User: The target is a DUF306 domain-containing protein from Mangrovimonas.

Target sequence: MLTACKSSKQTTSSNNNTTSISLTDTPWKLVELQGQKITDMTPQPYLYLDSKTNRAGGNSGCNGFGGSYTLENDYGIKLSGLISTMKACPDMSTEKAFLKVLESVDNYTIVNGVLSLNKAKMATLAKFEVDQSVMD

Starting binder: GKKKLTKKQRKRMKDILKRLKKLAKKIKEAKEDGEEMVKLYEKQEKLIKELMKILRAFFGAAGPNPKYPDARKAFDDFMKVYDEVKKAQ

Predicted complex (target, then binder):
Amino acid sequence: MLTACKSSKQTTSSNNNTTSISLTDTPWKLVELQGQKITDMTPQPYLYLDSKTNRAGGNSGCNGFGGSYTLENDYGIKLSGLISTMKACPDMSTEKAFLKVLESVDNYTIVNGVLSLNKAKMATLAKFEVDQSVMD
Amino acid sequence: GKKKLTKKQRKRMKDILKRLKKLAKKIKEAKEDGEEMVKLYEKQEKLIKELMKILRAFFGAAGPNPKYPDARKAFDDFMKVYDEVKKAQ
């Protein structure tokens, strides 16, 4: 009855497909950091990767950050040149941890609309969900 | 958070970016004098900090956001100069 299905990653048609979630040009709301759920932060931490400029940006909490990224084959990603504003914020430990994780990751996966940023064979260091409102 | 730079902020940003480019060139030319290099890096650091204050809102809500092309360009212009500053170090 069922034929073995191939992974959608190599069978993706070249259609512009708005139900596919692209790593780039997507506002990624931080929902988990180093195994801890991130809820009810204002502003919500997020990551955005701009495919036109190869700049990365977002909020780490009450501070904004920016930098650059490069992509490698087989889901490789490196973020570099990350700088942030230096406001004193209620939860600086989460902000610092987020930026440190971003500097350390080297690969990603996207499964069921969840972006995971990982380092090599270690557990996932950060998880994100799409949320258009974080960039409004 | 603001979605556009004011005229005053935009003018100040342009001035700071020009001065950072000049400083990067001076740092390249002053390779042999360690004391001069320290003074130039201190000026560069102060200008980068001032620029970061101007762009604070843009790093979060509007910086790389295609819905706000003025902020997106300002952010990219900043990163281009910042990249050059880091290479000069």

Model: All structures and outcomes here are computed, so stronger and weaker describe predictions about the interface, not measured affinities.

User: What does Y82K do in the first trial?

Model: Y82K makes predicted binding much weaker. Binder Tyr82, in helix 3, rests against target Ile83, and with lysine there the binder has no reliable placement. A flexible, charged side chain probably covers that hydrophobic residue less well than a ring. The starting design stays.

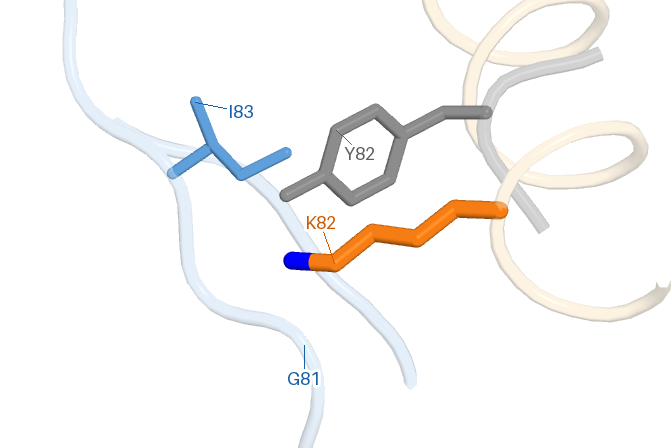
Y82K beside target Gly81 and Ile83, with the old side chain gray, the new one orange and target residues blue. Each close-up shows one of several predicted models, with close polar atoms joined by dashes; only those that persist from model to model count as bonds in the text.

User: What about P64A?

Model: Predicted binding is much weaker with P64A, so it is dropped. Pro64, in the binder's loop, lies against target Tyr48, Asp50 and Gly57. The variant's position is uncertain, but alanine offers less surface and may loosen a loop that proline stiffens.

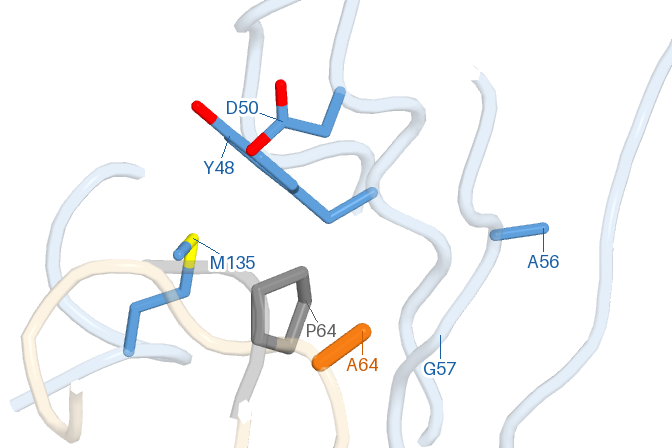
P64A near target Tyr48, Asp50 and Gly57.

User: How does M52Y fare?

Model: M52Y gives far weaker predicted binding and is not kept. Met52, in binder helix 2, meets target Ile83, Ser84 and Thr85. No dependable complex emerges with tyrosine, whose rigid ring may not fit where methionine can bend.

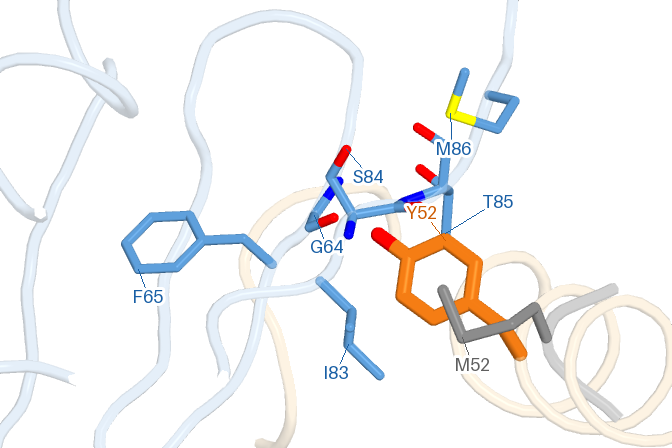
M52Y overlaid on the earlier pose, near target Ile83, Ser84 and Thr85.

User: And P64Y/K80W together?

Model: With P64Y/K80W, predicted binding is much weaker, and neither mutation stays. The binder loses the proline that sits against target Tyr48, while Lys80 in its helix 3 only grazes target Arg55 to begin with. The new contacts are uncertain, though P64A suggests that losing proline could be enough.

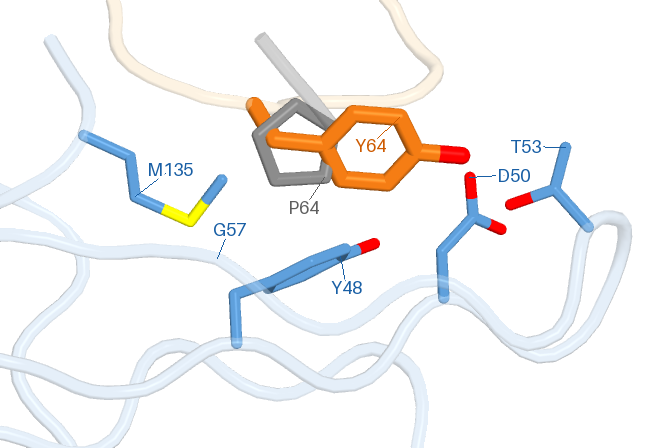
P64Y overlaid on the earlier pose, near target Tyr48, Asp50 and Gly57.

User: What happens with R56S?

Model: R56S makes predicted binding stronger. Arg56, in binder helix 2, contacts target Thr85 and Lys87, whereas serine touches just Thr85. Removing a long, positive side chain from beside a lysine may relieve crowding or repulsion. This becomes the best design so far and the base for further mutations.

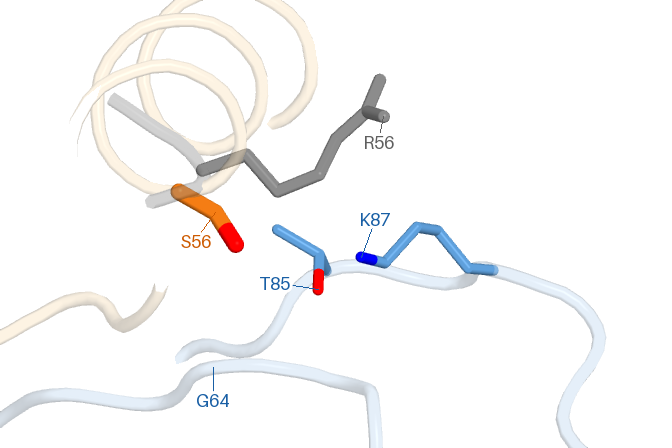
R56S beside target Gly64, Thr85 and Lys87.

User: What does M79L do to that design?

Model: Predicted binding becomes much weaker with M79L, so methionine stays. Met79, in binder helix 3, lies against target Arg55 and Gly67, and the leucine variant cannot be placed reliably. Both side chains are hydrophobic, which suggests that methionine's reach and unbranched shape matter here.

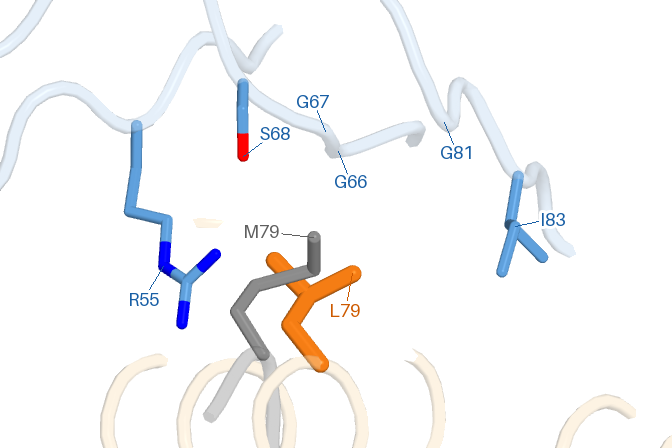
M79L near target Arg55, Gly66 and Gly67.

User: And F75G?

Model: F75G leaves predicted binding far weaker and is discarded. Phe75, in binder helix 3, covers target Arg55 and Gly66. The variant has no trustworthy arrangement, but glycine would leave that surface bare and may also destabilize the helix.

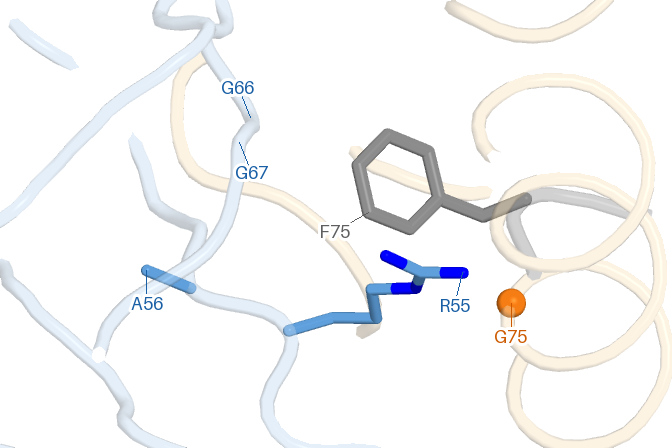
F75G overlaid on the earlier pose, near target Arg55 and Gly66.

User: How about D76E/M79E?

Model: Predicted binding is much weaker for D76E/M79E, and the pair is dropped. In binder helix 3, Asp76 touches target Thr53 and forms a salt bridge with target Arg55, which binder Met79 also contacts. The variant's contacts are unresolved. One mutation lengthens an acidic side chain and the other puts charge in place of a nonpolar contact, so either could contribute.

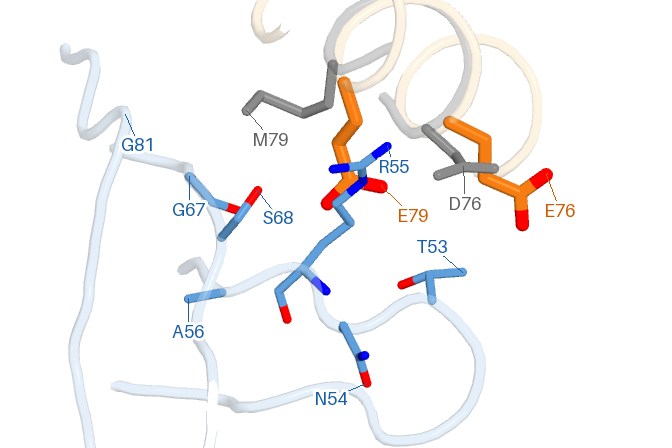
D76E/M79E overlaid on the earlier pose, near target Thr53, Arg55 and Gly67.

User: What comes of K53G/F75G?

Model: K53G/F75G makes predicted binding much weaker and is set aside. Lys53, in binder helix 2, only brushes target Thr85, and the variant finds no convincing placement. Removing binder Phe75 from target Arg55 and Gly66 is already costly alone, so this says little about Lys53.

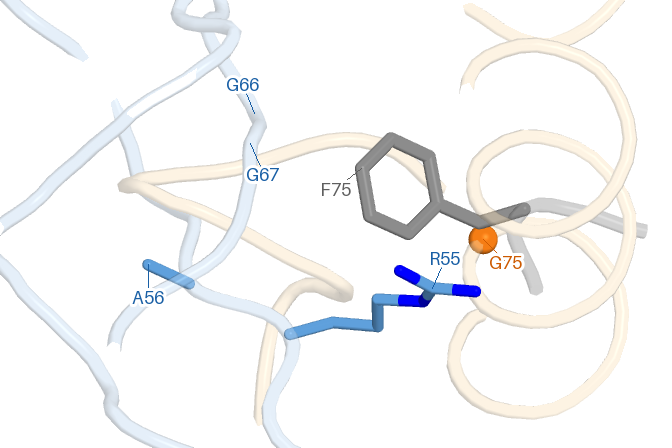
F75G overlaid on the earlier pose, beside target Arg55, Ala56 and Gly66.

User: And A62Y/M79E?

Model: Much weaker predicted binding follows A62Y/M79E, so neither is retained. Ala62, in the binder's loop, touches target Gly64 and shares a backbone hydrogen bond with target Gly58. The new geometry is uncertain. Since binder Met79 is also replaced beside target Arg55, the tyrosine cannot be judged separately.

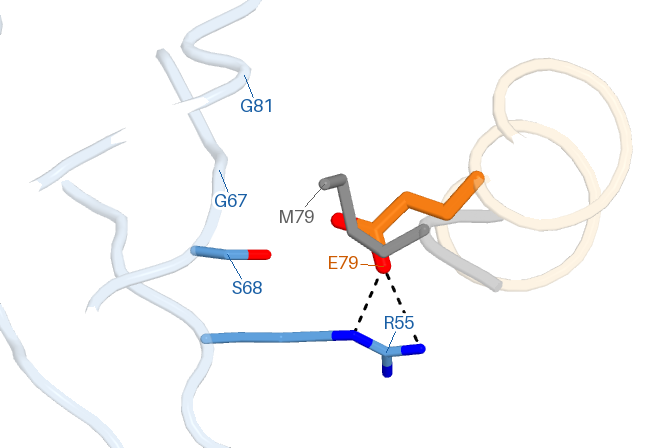
M79E near target Arg55, Gly67 and Ser68.

User: What does G63N/N65I do?

Model: With G63N/N65I, predicted binding is far weaker, and the loop stays as it is. Binder Gly63 skims target Gly57 and Phe65, while binder Asn65 touches target Met135 and hydrogen-bonds to its backbone. Isoleucine's side chain cannot make that bond, and asparagine may crowd the turn, but without a reliable complex both explanations are tentative.

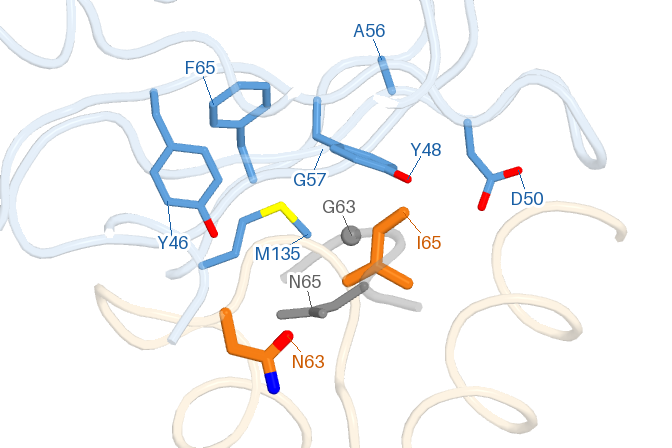
G63N/N65I near target Gly57, Phe65 and Met135.

User: What about F78Y?

Model: F78Y makes predicted binding much weaker, so phenylalanine remains. Phe78, in binder helix 3, leans on target Ile83, and the tyrosine variant has no well-defined placement. The only addition is a hydroxyl, which may be too polar or bulky for this spot.

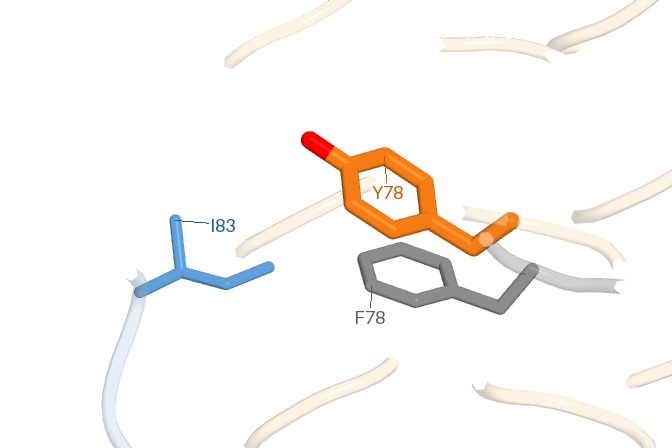
F78Y beside target Ile83.

User: How does K67N/M79E turn out?

Model: Predicted binding is far weaker with K67N/M79E, which is not carried forward. Lys67, in the binder's loop, forms a salt bridge with target Asp136 that neutral asparagine cannot reproduce. The binder also gives up Met79 against target Arg55 and Gly67. The variant's contacts are uncertain, and the two effects cannot be separated.

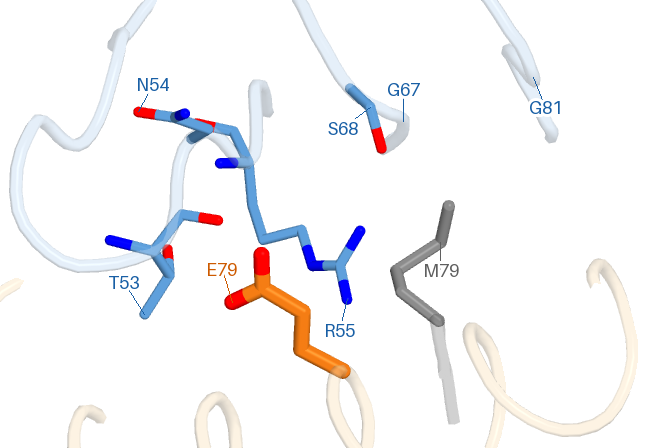
M79E overlaid on the earlier pose, near target Arg55 and Gly67.

User: And M52L/A62F?

Model: Predicted binding is stronger with M52L/A62F. Binder Leu52 keeps contact with target Ile83 and Thr85 and trades Ser84 for Met86. Binder Phe62 lacks alanine's backbone bond to target Gly58, but still touches Gly64 and reaches Thr85.

Nearby, binder Ser56 leaves target Thr85, settles against Lys87 and hydrogen-bonds to the backbones of Met86 and Lys87. Binder Pro64 loses contact with target Asp50, and binder Arg72 is no longer near the like charge of target Lys52. A closer fit along the target's loop may explain the gain, though neither mutation can take sole credit. Both join R56S in the best design so far.

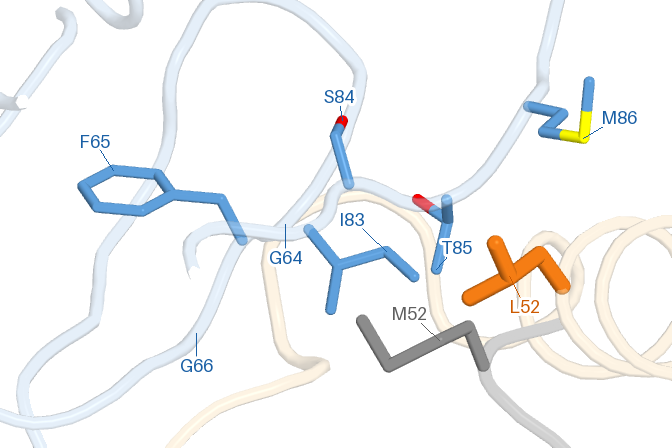
M52L beside target Ile83, Ser84, Thr85 and Met86.

User: What happens with F62Q?

Model: F62Q gives much weaker predicted binding and is dropped. Binder Phe62 covers target Gly64 and Thr85, whereas glutamine merely grazes target Tyr46. The binder shifts, its Leu52 leaves target Thr85, and its Ser56 loses the bonds to the target backbone. The ring may help seat its neighbours in this design.

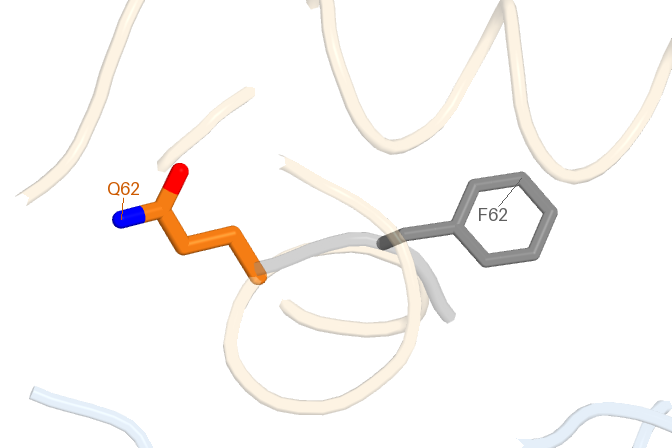
F62Q, with the earlier binder superimposed on the new pose.

User: And F59N?

Model: F59N makes predicted binding stronger. In the best design so far, the binder's loop residue Phe59 rests against target Lys87 and shares a backbone hydrogen bond with target Gly64. Asparagine instead hydrogen-bonds to that lysine, which may suit a polar partner better. Binder Tyr68 loses its bond to the backbone of target Asp136, an apparently affordable cost. F59N is carried forward.

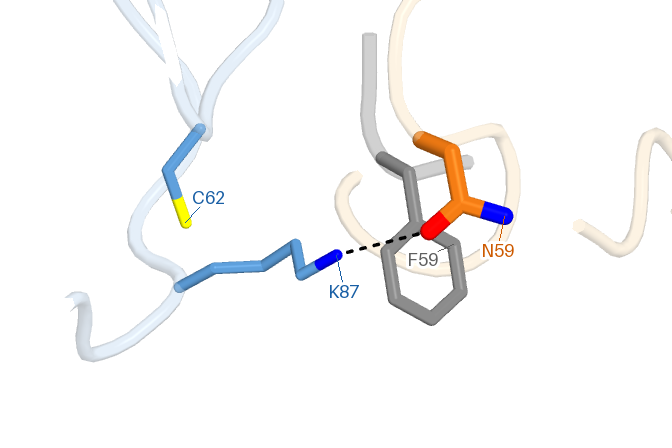
F59N near target Cys62 and Lys87.

User: What does G60D do?

Model: Predicted binding is weaker with G60D, so glycine stays. At this binder loop position, both residues only brush the target, around its Tyr46 and Asn59. Elsewhere, binder Ser56 regains target Thr85 and binder Asp76 gains a salt bridge to target Arg55. However, binder Asn59 loses its bond to target Lys87, and binder Leu52 and Pro64 lose target Thr85 and Tyr48, respectively. Glycine may allow a loop shape that aspartate disturbs.

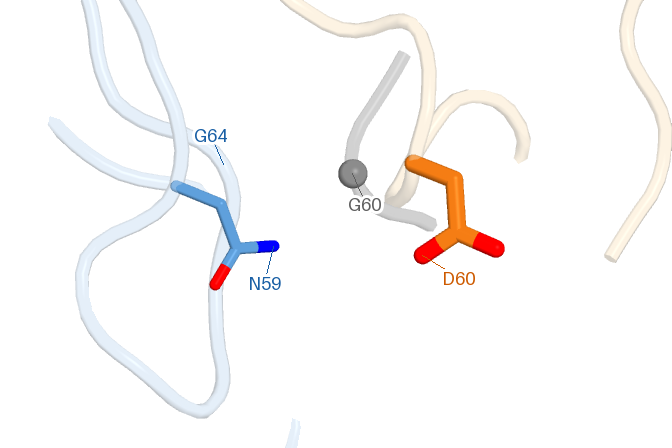
G60D beside target Asn59 and Gly64.

User: How about K49E/P64I?

Model: K49E/P64I yields weaker predicted binding and is not kept. Lys49, in binder helix 2, lies against target Met86, which glutamate hardly reaches. Binder Ile64 preserves proline's contacts with target Tyr48, Arg55, Ala56 and Gly57, but binder Pro66 and Tyr68 lose target Met135 and Asp136, respectively. Binder Tyr82 gains contact with target Gly81. The cost could come from either the helix or a reshaped loop.

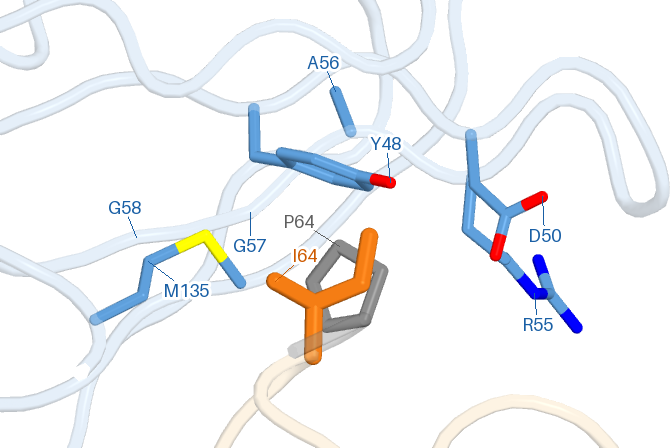
P64I near target Tyr48, Arg55, Ala56 and Gly57.

User: And L52F?

Model: With L52F, predicted binding is much weaker, so leucine remains. Binder Phe52 still meets target Ile83 and Met86 but misses Thr85. Target Met86 also loses its contact with binder Lys49 and its hydrogen bond with binder Ser56, although binder Lys67 gains target Met135. Together with M52Y, this suggests that an aromatic ring fits poorly here.

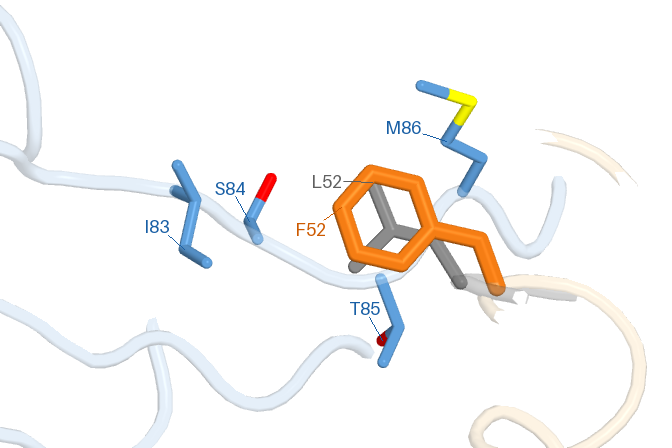
L52F beside target Ile83, Thr85 and Met86.

User: Which design is best overall?

Model: The design carrying M52L/R56S/F59N/A62F ranks highest. Its predicted binding is much stronger than the starting binder's, and its interface is modelled with confidence.

Its sequence is: GKKKLTKKQRKRMKDILKRLKKLAKKIKEAKEDGEEMVKLYEKQEKLIKELLKILSAFNGAFGPNPKYPDARKAFDDFMKVYDEVKKAQ

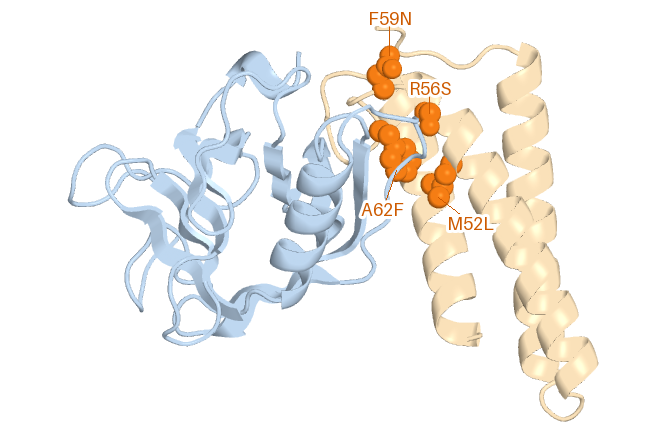
The whole final complex, with the target pale blue, the binder pale orange and side chains that differ from the start as orange spheres.

User: What does this target want from a binder?

Model: The predictions favor closely fitted nonpolar contacts. Around target Ile83, they favor aliphatic Leu52 and aromatic Phe78 and Tyr82 on the binder. Across target Arg55, Gly66 and Gly67, they favor the ring of binder Phe75 and the flexible chain of Met79. Near target Met86 and Lys87, compact polar side chains do well, with binder Ser56 and Asn59 supplying hydrogen bonds.

In the binder's loop, the preferred pattern is flexible Gly60, aromatic Phe62 against target Gly64 and Thr85, and rigid Pro64 against target Tyr48. Binder Asn65 bonds to the backbone of target Met135, and binder Lys67, Arg72 and Asp83 pair with target Asp136, Asp50 and Arg55, respectively, though no trial isolates these links.

On the binder, the predictions argue against aromatic rings at position 52, aspartate at 60, glutamine at 62, replacing Pro64, and removing the rings at 75 or 82. Glutamate at 79 fares badly in every pairing tried. Even conservative swaps need care, since M79L and F78Y each make predicted binding much weaker.